User: The target is an NAD(P)-binding protein from Mycenaceae, and the site is a surface made mostly of loops, with a little helix and strand. The binder is a nanobody, numbered sequentially along its chain.

Target: MSESSQTVLVVGASRGIGLALVEQLAATAGTRTLGTVRTASSELAGRLPNVTFLPLDISSEESVAAAAASVPELDILIVNAGMGSRDPVTTTSTEKLATYLDVNVLGPHRVLRAFLPALRKGKSKKIAFISSSSGSLEIQATPTSIGLAGCYGTSKTALNMLMVQASNELNRAGEGFAVISIHPGWVATDMGNAHGPGGMPPADSARQMLELIGKVDTSKSGAFYRFDGEKMPW

Starting nanobody: QVQLVESGGGLVQAGGSLRLSCVVSGSTFSLNTMGWYRQAPGKQRELVAAIDPQGDTLYVDSVKGRFTISKDNAKKTVYLQMNSLKPEDTADYFCNLEEYGGRVKNVWGQGTQVTVSS

Here is the predicted structure of the unmutated complex.
Amino acid sequence: MSESSQTVLVVGASRGIGLALVEQLAATAGTRTLGTVRTASSELAGRLPNVTFLPLDISSEESVAAAAASVPELDILIVNAGMGSRDPVTTTSTEKLATYLDVNVLGPHRVLRAFLPALRKGKSKKIAFISSSSGSLEIQATPTSIGLAGCYGTSKTALNMLMVQASNELNRAGEGFAVISIHPGWVATDMGNAHGPGGMPPADSARQMLELIGKVDTSKSGAFYRFDGEKMPW
Amino acid sequence: QVQLVESGGGLVQAGGSLRLSCVVSGSTFSLNTMGWYRQAPGKQRELVAAIDPQGDTLYVDSVKGRFTISKDNAKKTVYLQMNSLKPEDTADYFCNLEEYGGRVKNVWGQGTQVTVSS
């Protein structure tokens, strides 16, 4: 009873896709579920008593290090850190672009570095970065480019490269990691596009992403996937 | 195999309206960006309008305010409502679906002819 299974951490678990991920992981037998929130919430902990919530501010290296110190062993890391809006590159301030990069790129990098020792002690050795089709150069170069391109897409492209480099370094070292990025689909949000007939419920995206993560191994490392396992264009 | 079947073309007087439909089979549909393109005799195929999975739309300047793209995920159908038609709108109209498999792949229908008489 003390062991059995796997420990999974979702970074960015307070709402949206991250919350759906921890809800479903907590319902999965044999899974010890950890989720991060920026500020401790007794209300959220009460709603999900089978989830261990850790305070973590992805923009603070000290905060990330403190959270990692409390997790000595980890099997699966899911990084769902992100901010996004429609910010065109030609009219958005450099300061706002820097914020996108800090949250969407440096944040995941802080998390990767801090939790890698725990992942090395784990068995599954899986890392999934939640990215976006807006970070696909091939998709965004088409005549029909729509969505959260611009500064957001710029940051998600950089996140995809961070993922690829992490995969290369860990695989060259022979450590047996599966490192991927995942486009979660067009999921209903609180802003603008309420869940409608065309939008995917967060629970459906989370379910499919967890199925994908469960199936990946080192032979599939270093690739960018859609939530359902389809390879995405770079 | 993904298939796209257009309908709704025909002959119409200038100032009139037409509604094109494109029925899609063999795909998830709701996960794909869809578009309408057109090709006049002797010219290159050009984008007219596009709609993404979230319902956001894009129009070329020549049709803004006159054409509306929309979709019905349950019927796996994309529409192009064309109002205030002009002779220069005369073309073959093609439905397009963007499919992924490690690369962007465009799937096309066979087209439907629209003729706008003066």

What kind of evidence is there for comparing designs?

Advisor: All the structures and outcomes here are computed predictions, and none has been checked by experiment.

User: In the binder's CDR3, Gly102 makes a backbone-to-backbone hydrogen bond with target Lys231. What does Gly102Phe do?

Advisor: Predicted binding is far weaker, and the nanobody cannot be placed reliably. A bulky ring may not fit where the two backbones meet, so glycine stays.

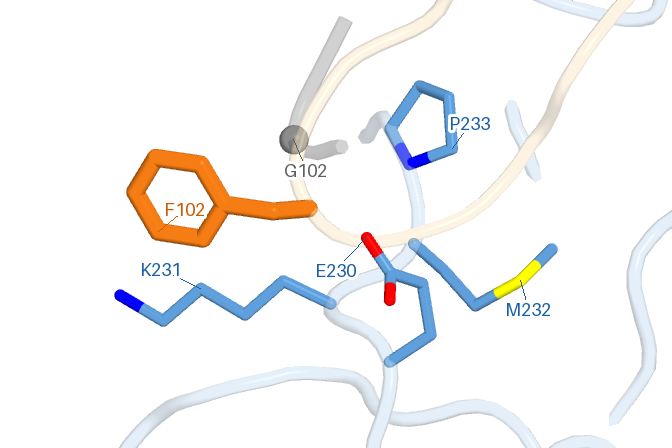
Gly102Phe laid onto the earlier pose, with the old residue gray, the new one orange, and target Glu230 to Pro233 blue. Throughout, dashed lines are the polar contacts of just the one model drawn; the text counts only contacts that most of the models share.

User: Leu58 in CDR2 rests against target Thr144 and Ile146. How about Leu58Arg?

Advisor: This design is predicted to bind more weakly than the start and is set aside. It has no dependable pose, so contacts cannot explain the loss.

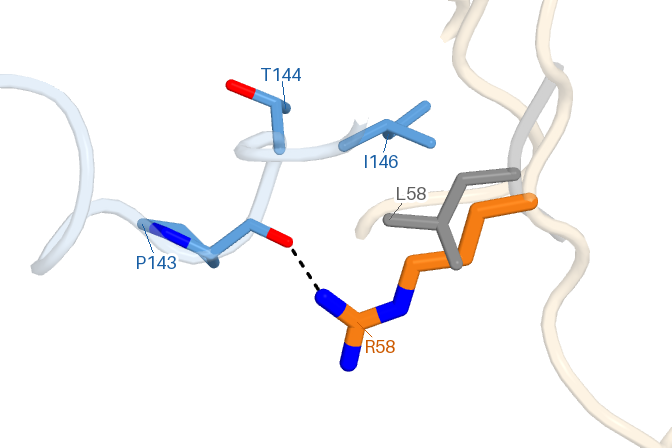
Leu58Arg beside target Pro143, Thr144 and Ile146.

User: Leu31 in CDR1 lies against target Arg226 and Phe227. What happens with Leu31Glu?

Advisor: Predicted binding is stronger, making this the best design so far. Glu31 keeps the Phe227 contact, meets target Gly185 and hydrogen-bonds to the backbone of Trp186. Its carboxylate probably helps by satisfying a backbone donor, which leucine cannot do.

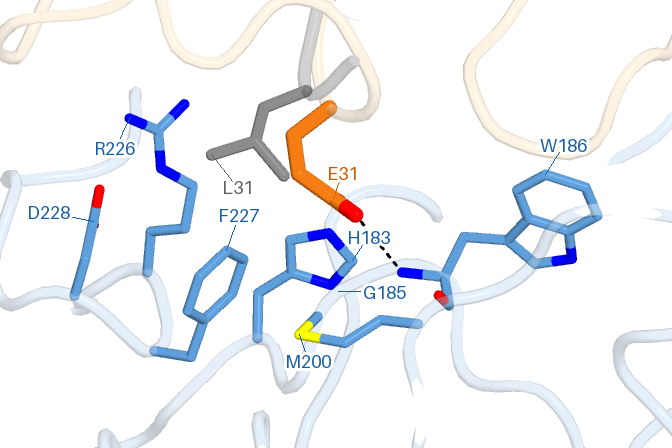
Leu31Glu among target Gly185, Trp186, Arg226 and Phe227.

User: With Glu31 carried forward, what about Gly102Asp, at the backbone link to target Lys231?

Advisor: Predicted binding is about the same, so the mutation is not kept. Asp102 loses that link and only grazes target Glu138, Lys231 and Pro233. Elsewhere, binder Glu31 gains a hydrogen bond to target His183, which may compensate.

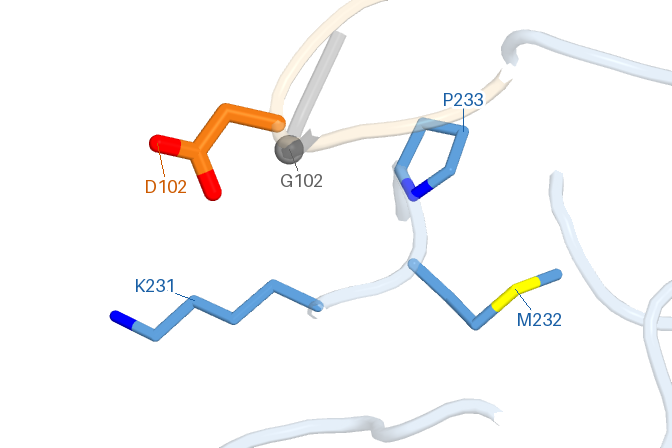
Gly102Asp near target Lys231, Met232 and Pro233.

User: And Gly102Pro, replacing the same partner of Lys231?

Advisor: Again there is little predicted change, and glycine remains. Proline brushes target Glu138 and Lys231 to Pro233 without the backbone bond, while the bond from Glu31 to His183 reappears. Compact residues seem tolerable here.

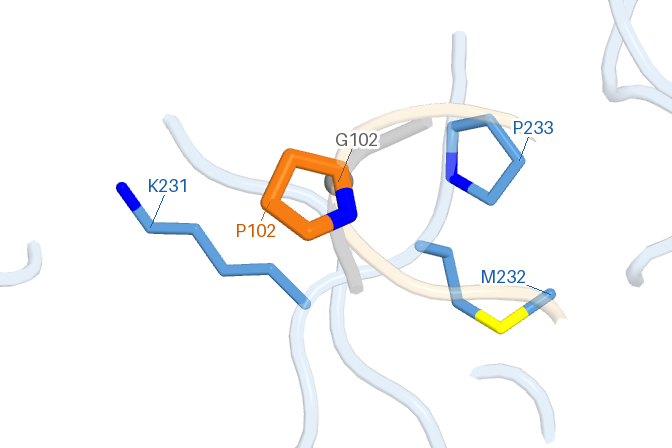
Gly102Pro near target Lys231, Met232 and Pro233.

User: Thr57 in CDR2 has only a glancing contact with target Ile146. How does Thr57Met fare?

Advisor: It leaves predicted binding essentially level and is dropped. Methionine also just skims Ile146, suggesting that a longer hydrophobic chain finds little to engage from this position.

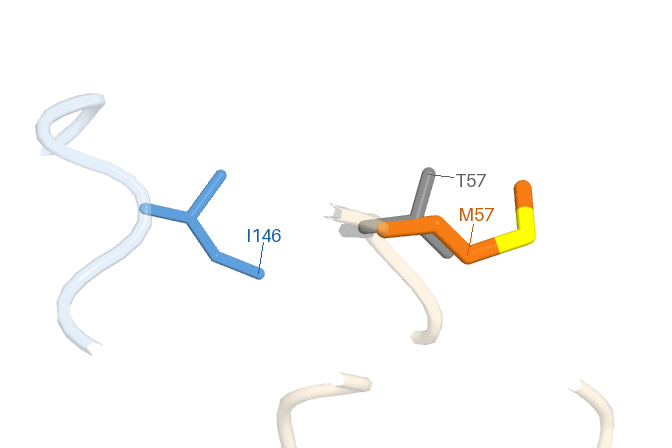
Thr57Met next to target Ile146.

User: What does Gly102Arg do where glycine bonds to the backbone of target Lys231?

Advisor: It weakens predicted binding and is discarded. No trustworthy pose emerges, but together with phenylalanine it suggests that large side chains are hard to accommodate here.

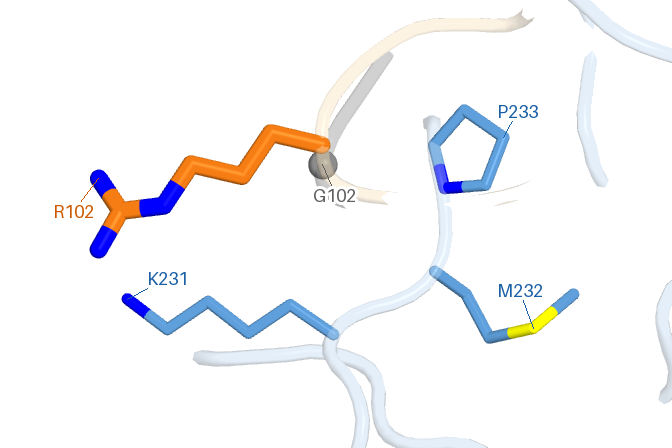
Gly102Arg near target Lys231, Met232 and Pro233.

User: Asp56 in CDR2 forms a salt bridge with target Arg86 and touches Ile146 and Leu148. What about Asp56Asn?

Advisor: Predicted binding hardly moves, so aspartate is retained. Asn56 hydrogen-bonds to Arg86 and keeps both other contacts. A neutral polar partner apparently serves about as well as a charged one.

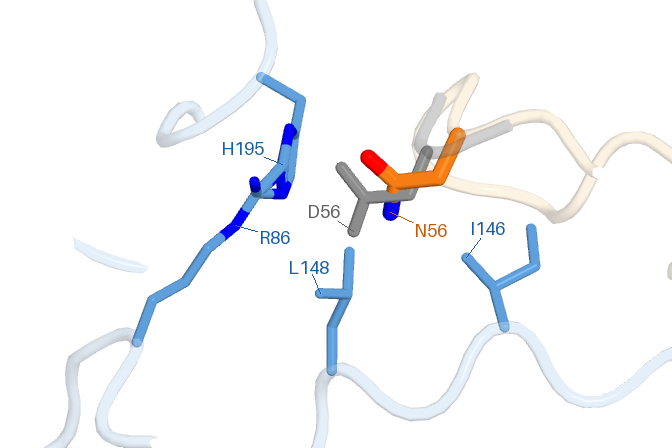
Asp56Asn with target Arg86, Ile146 and Leu148.

User: Val104 in CDR3 sits among target Glu138, Ile139, Thr142 and Pro233, and its backbone hydrogen-bonds to Glu138. What follows from Val104Gln?

Advisor: Binding is predicted to be much weaker, with no reliable pose, so valine stays. Its short, branched side chain likely suits this partly hydrophobic patch better than a longer one ending in a polar amide.

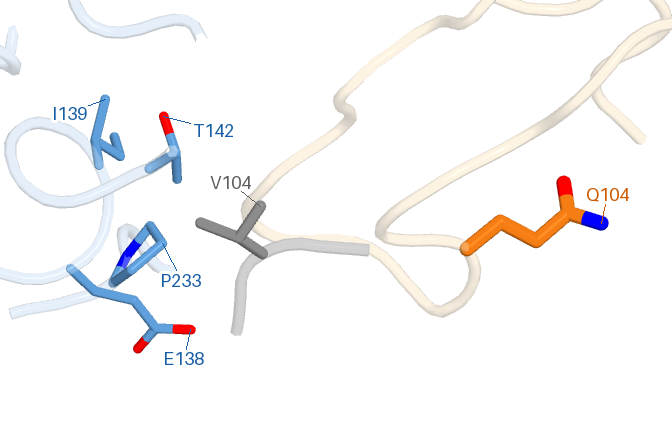
Val104Gln laid onto the earlier pose, with target Glu138, Ile139, Thr142 and Pro233.

User: In the design carrying Glu31, binder Leu58 leans on target Thr144. What does Leu58Arg do here?

Advisor: This time predicted binding is stronger, and Glu31 with Arg58 becomes the best design so far. Arginine hydrogen-bonds to the backbones of target Pro143 and Ser145 and lies against Ile146. Its guanidinium group probably suits the loop's carbonyl oxygens. Only Leu31Glu separates this design from the earlier Leu58Arg one, so the effect appears to depend on background, though the contacts do not show why.

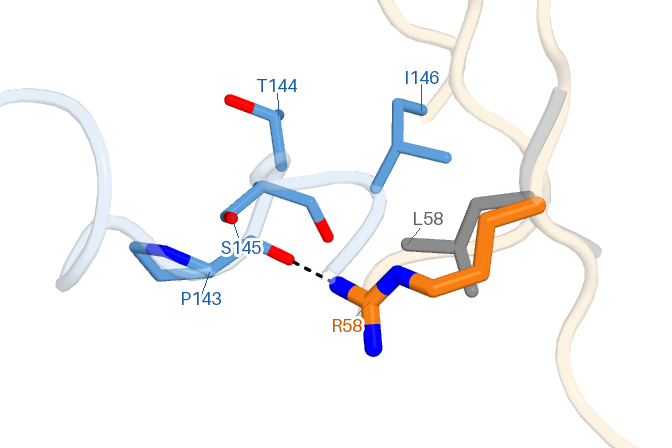
Leu58Arg beside target Pro143, Thr144, Ser145 and Ile146.

User: What if Arg58Ile replaces that arginine, with its backbone bonds and Ile146 contact?

Advisor: Predicted binding becomes far weaker, and arginine is kept. Isoleucine still meets target Ile146, but its side chain cannot donate hydrogen bonds, which likely accounts for much of the loss. An added contact between binder Asp56 and Ile146 does not make up for it.

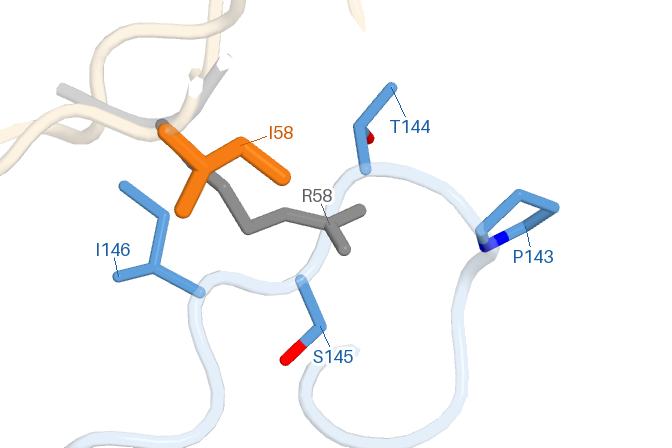
Arg58Ile beside target Pro143 to Ile146.

User: Gly101 in CDR3 scarcely reaches target Glu230 and Lys231. How does Gly101Tyr compare?

Advisor: Weaker binding is predicted, so it is not adopted. Tyrosine rests on Glu230 and binder Glu31 gains the bond to target His183, but binder Tyr100 and Val104 lose their packing against target Met232 and Pro233, respectively. The ring may unsettle its CDR3 neighbors.

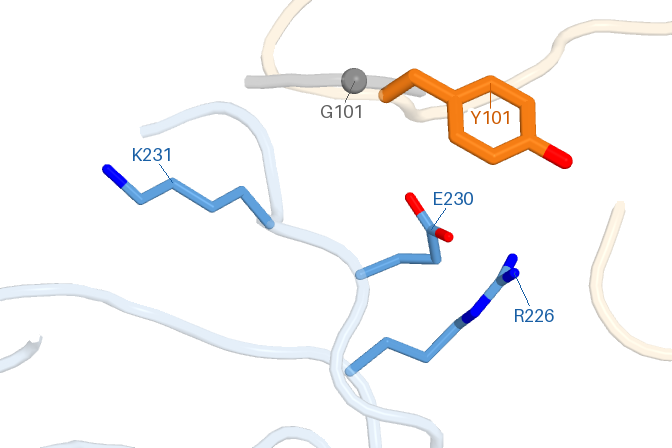
Gly101Tyr near target Arg226, Glu230 and Lys231.

User: And Gly101Ser, starting from the same light contact with Glu230 and Lys231?

Advisor: That strengthens predicted binding, so Ser101 joins Glu31 and Arg58 in the best design so far. Serine hydrogen-bonds to target Glu230 and is probably small enough to do so without disturbing the loop.

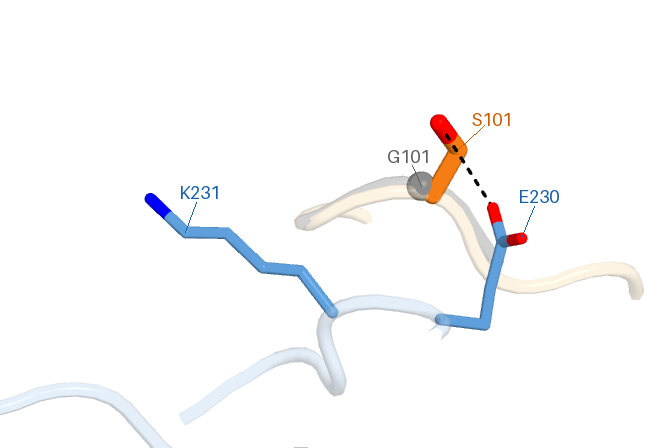
Gly101Ser near target Glu230 and Lys231.

User: Binder Glu31 now contacts target Gly185, Trp186 and Phe227, with its hydrogen bond to the Trp186 backbone. What about Glu31Val?

Advisor: The prediction is much weaker binding, so glutamate remains. Valine holds only the Phe227 contact. Like the comparison with leucine, this suggests that the position benefits from reach and a hydrogen-bond acceptor.

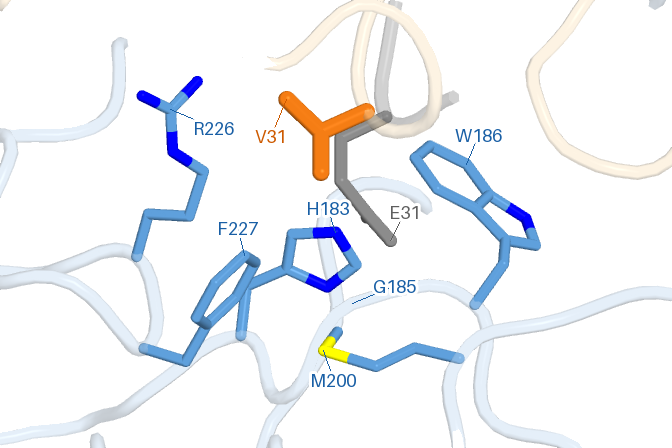
Glu31Val among target Gly185, Trp186 and Phe227.

User: Binder Arg58 still bonds to target Pro143 and Ser145 and touches Ile146. What does the reversion Arg58Leu give?

Advisor: Predicted binding is weaker, and the reversion is dropped. Leucine makes only faint contact with target Pro143 to Ile146, consistent with arginine's hydrogen bonds mattering in this background.

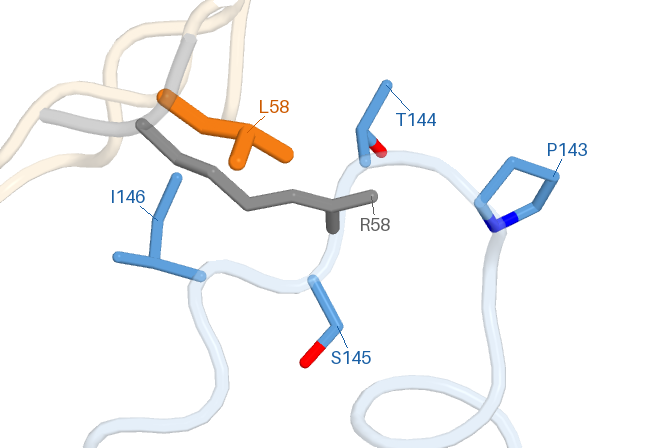
Arg58Leu beside target Pro143 to Ile146.

User: How does Arg58His do in place of those same arginine contacts?

Advisor: It is predicted to bind far more weakly, so arginine stays. Histidine touches target Ile146 but makes neither backbone bond, and binder Tyr100 loses its packing on target Met232. Although polar, histidine is probably too short to stand in.

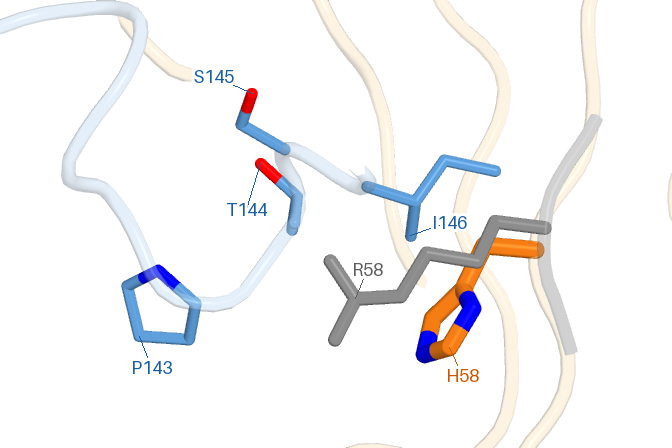
Arg58His beside target Pro143 to Ile146.

User: Which design is best overall?

Advisor: It is Leu31Glu + Leu58Arg + Gly101Ser, with far stronger predicted binding than the start and an interface modelled with moderate confidence.

Final nanobody: QVQLVESGGGLVQAGGSLRLSCVVSGSTFSENTMGWYRQAPGKQRELVAAIDPQGDTRYVDSVKGRFTISKDNAKKTVYLQMNSLKPEDTADYFCNLEEYSGRVKNVWGQGTQVTVSS

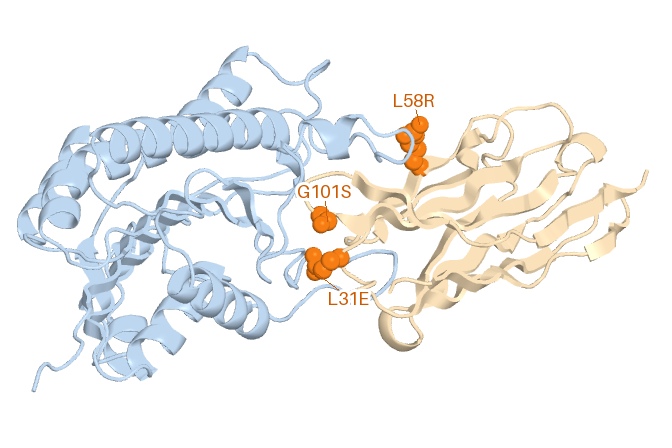
The final complex, with the target pale blue, the binder pale orange and the side chains of Leu31Glu + Leu58Arg + Gly101Ser as orange spheres.

User: What does this target want from a binder?

Advisor: The predictions favor side chains that hydrogen-bond to its loops: glutamate at binder position 31 for the Trp186 backbone, a small serine at 101 for Glu230 and, with Glu31 present, a long arginine at 58 for the Pro143 and Ser145 backbones. At 56, either aspartate or asparagine suits target Arg86.

They also favor keeping the compact, hydrophobic Val104, which shares target Ile139 and Pro233 with binder Tyr100. Other contacts are modelled but not probed by mutation: binder Pro53 and Gln54 lie against target Trp186, binder Glu98 bonds to target Thr142 and Thr144, and binder Arg103 forms a salt bridge with target Glu138.

The predictions argue against bulky residues at 101 or 102, glutamine at 104, leucine or valine at 31, and shorter replacements for Arg58 once Glu31 is in place.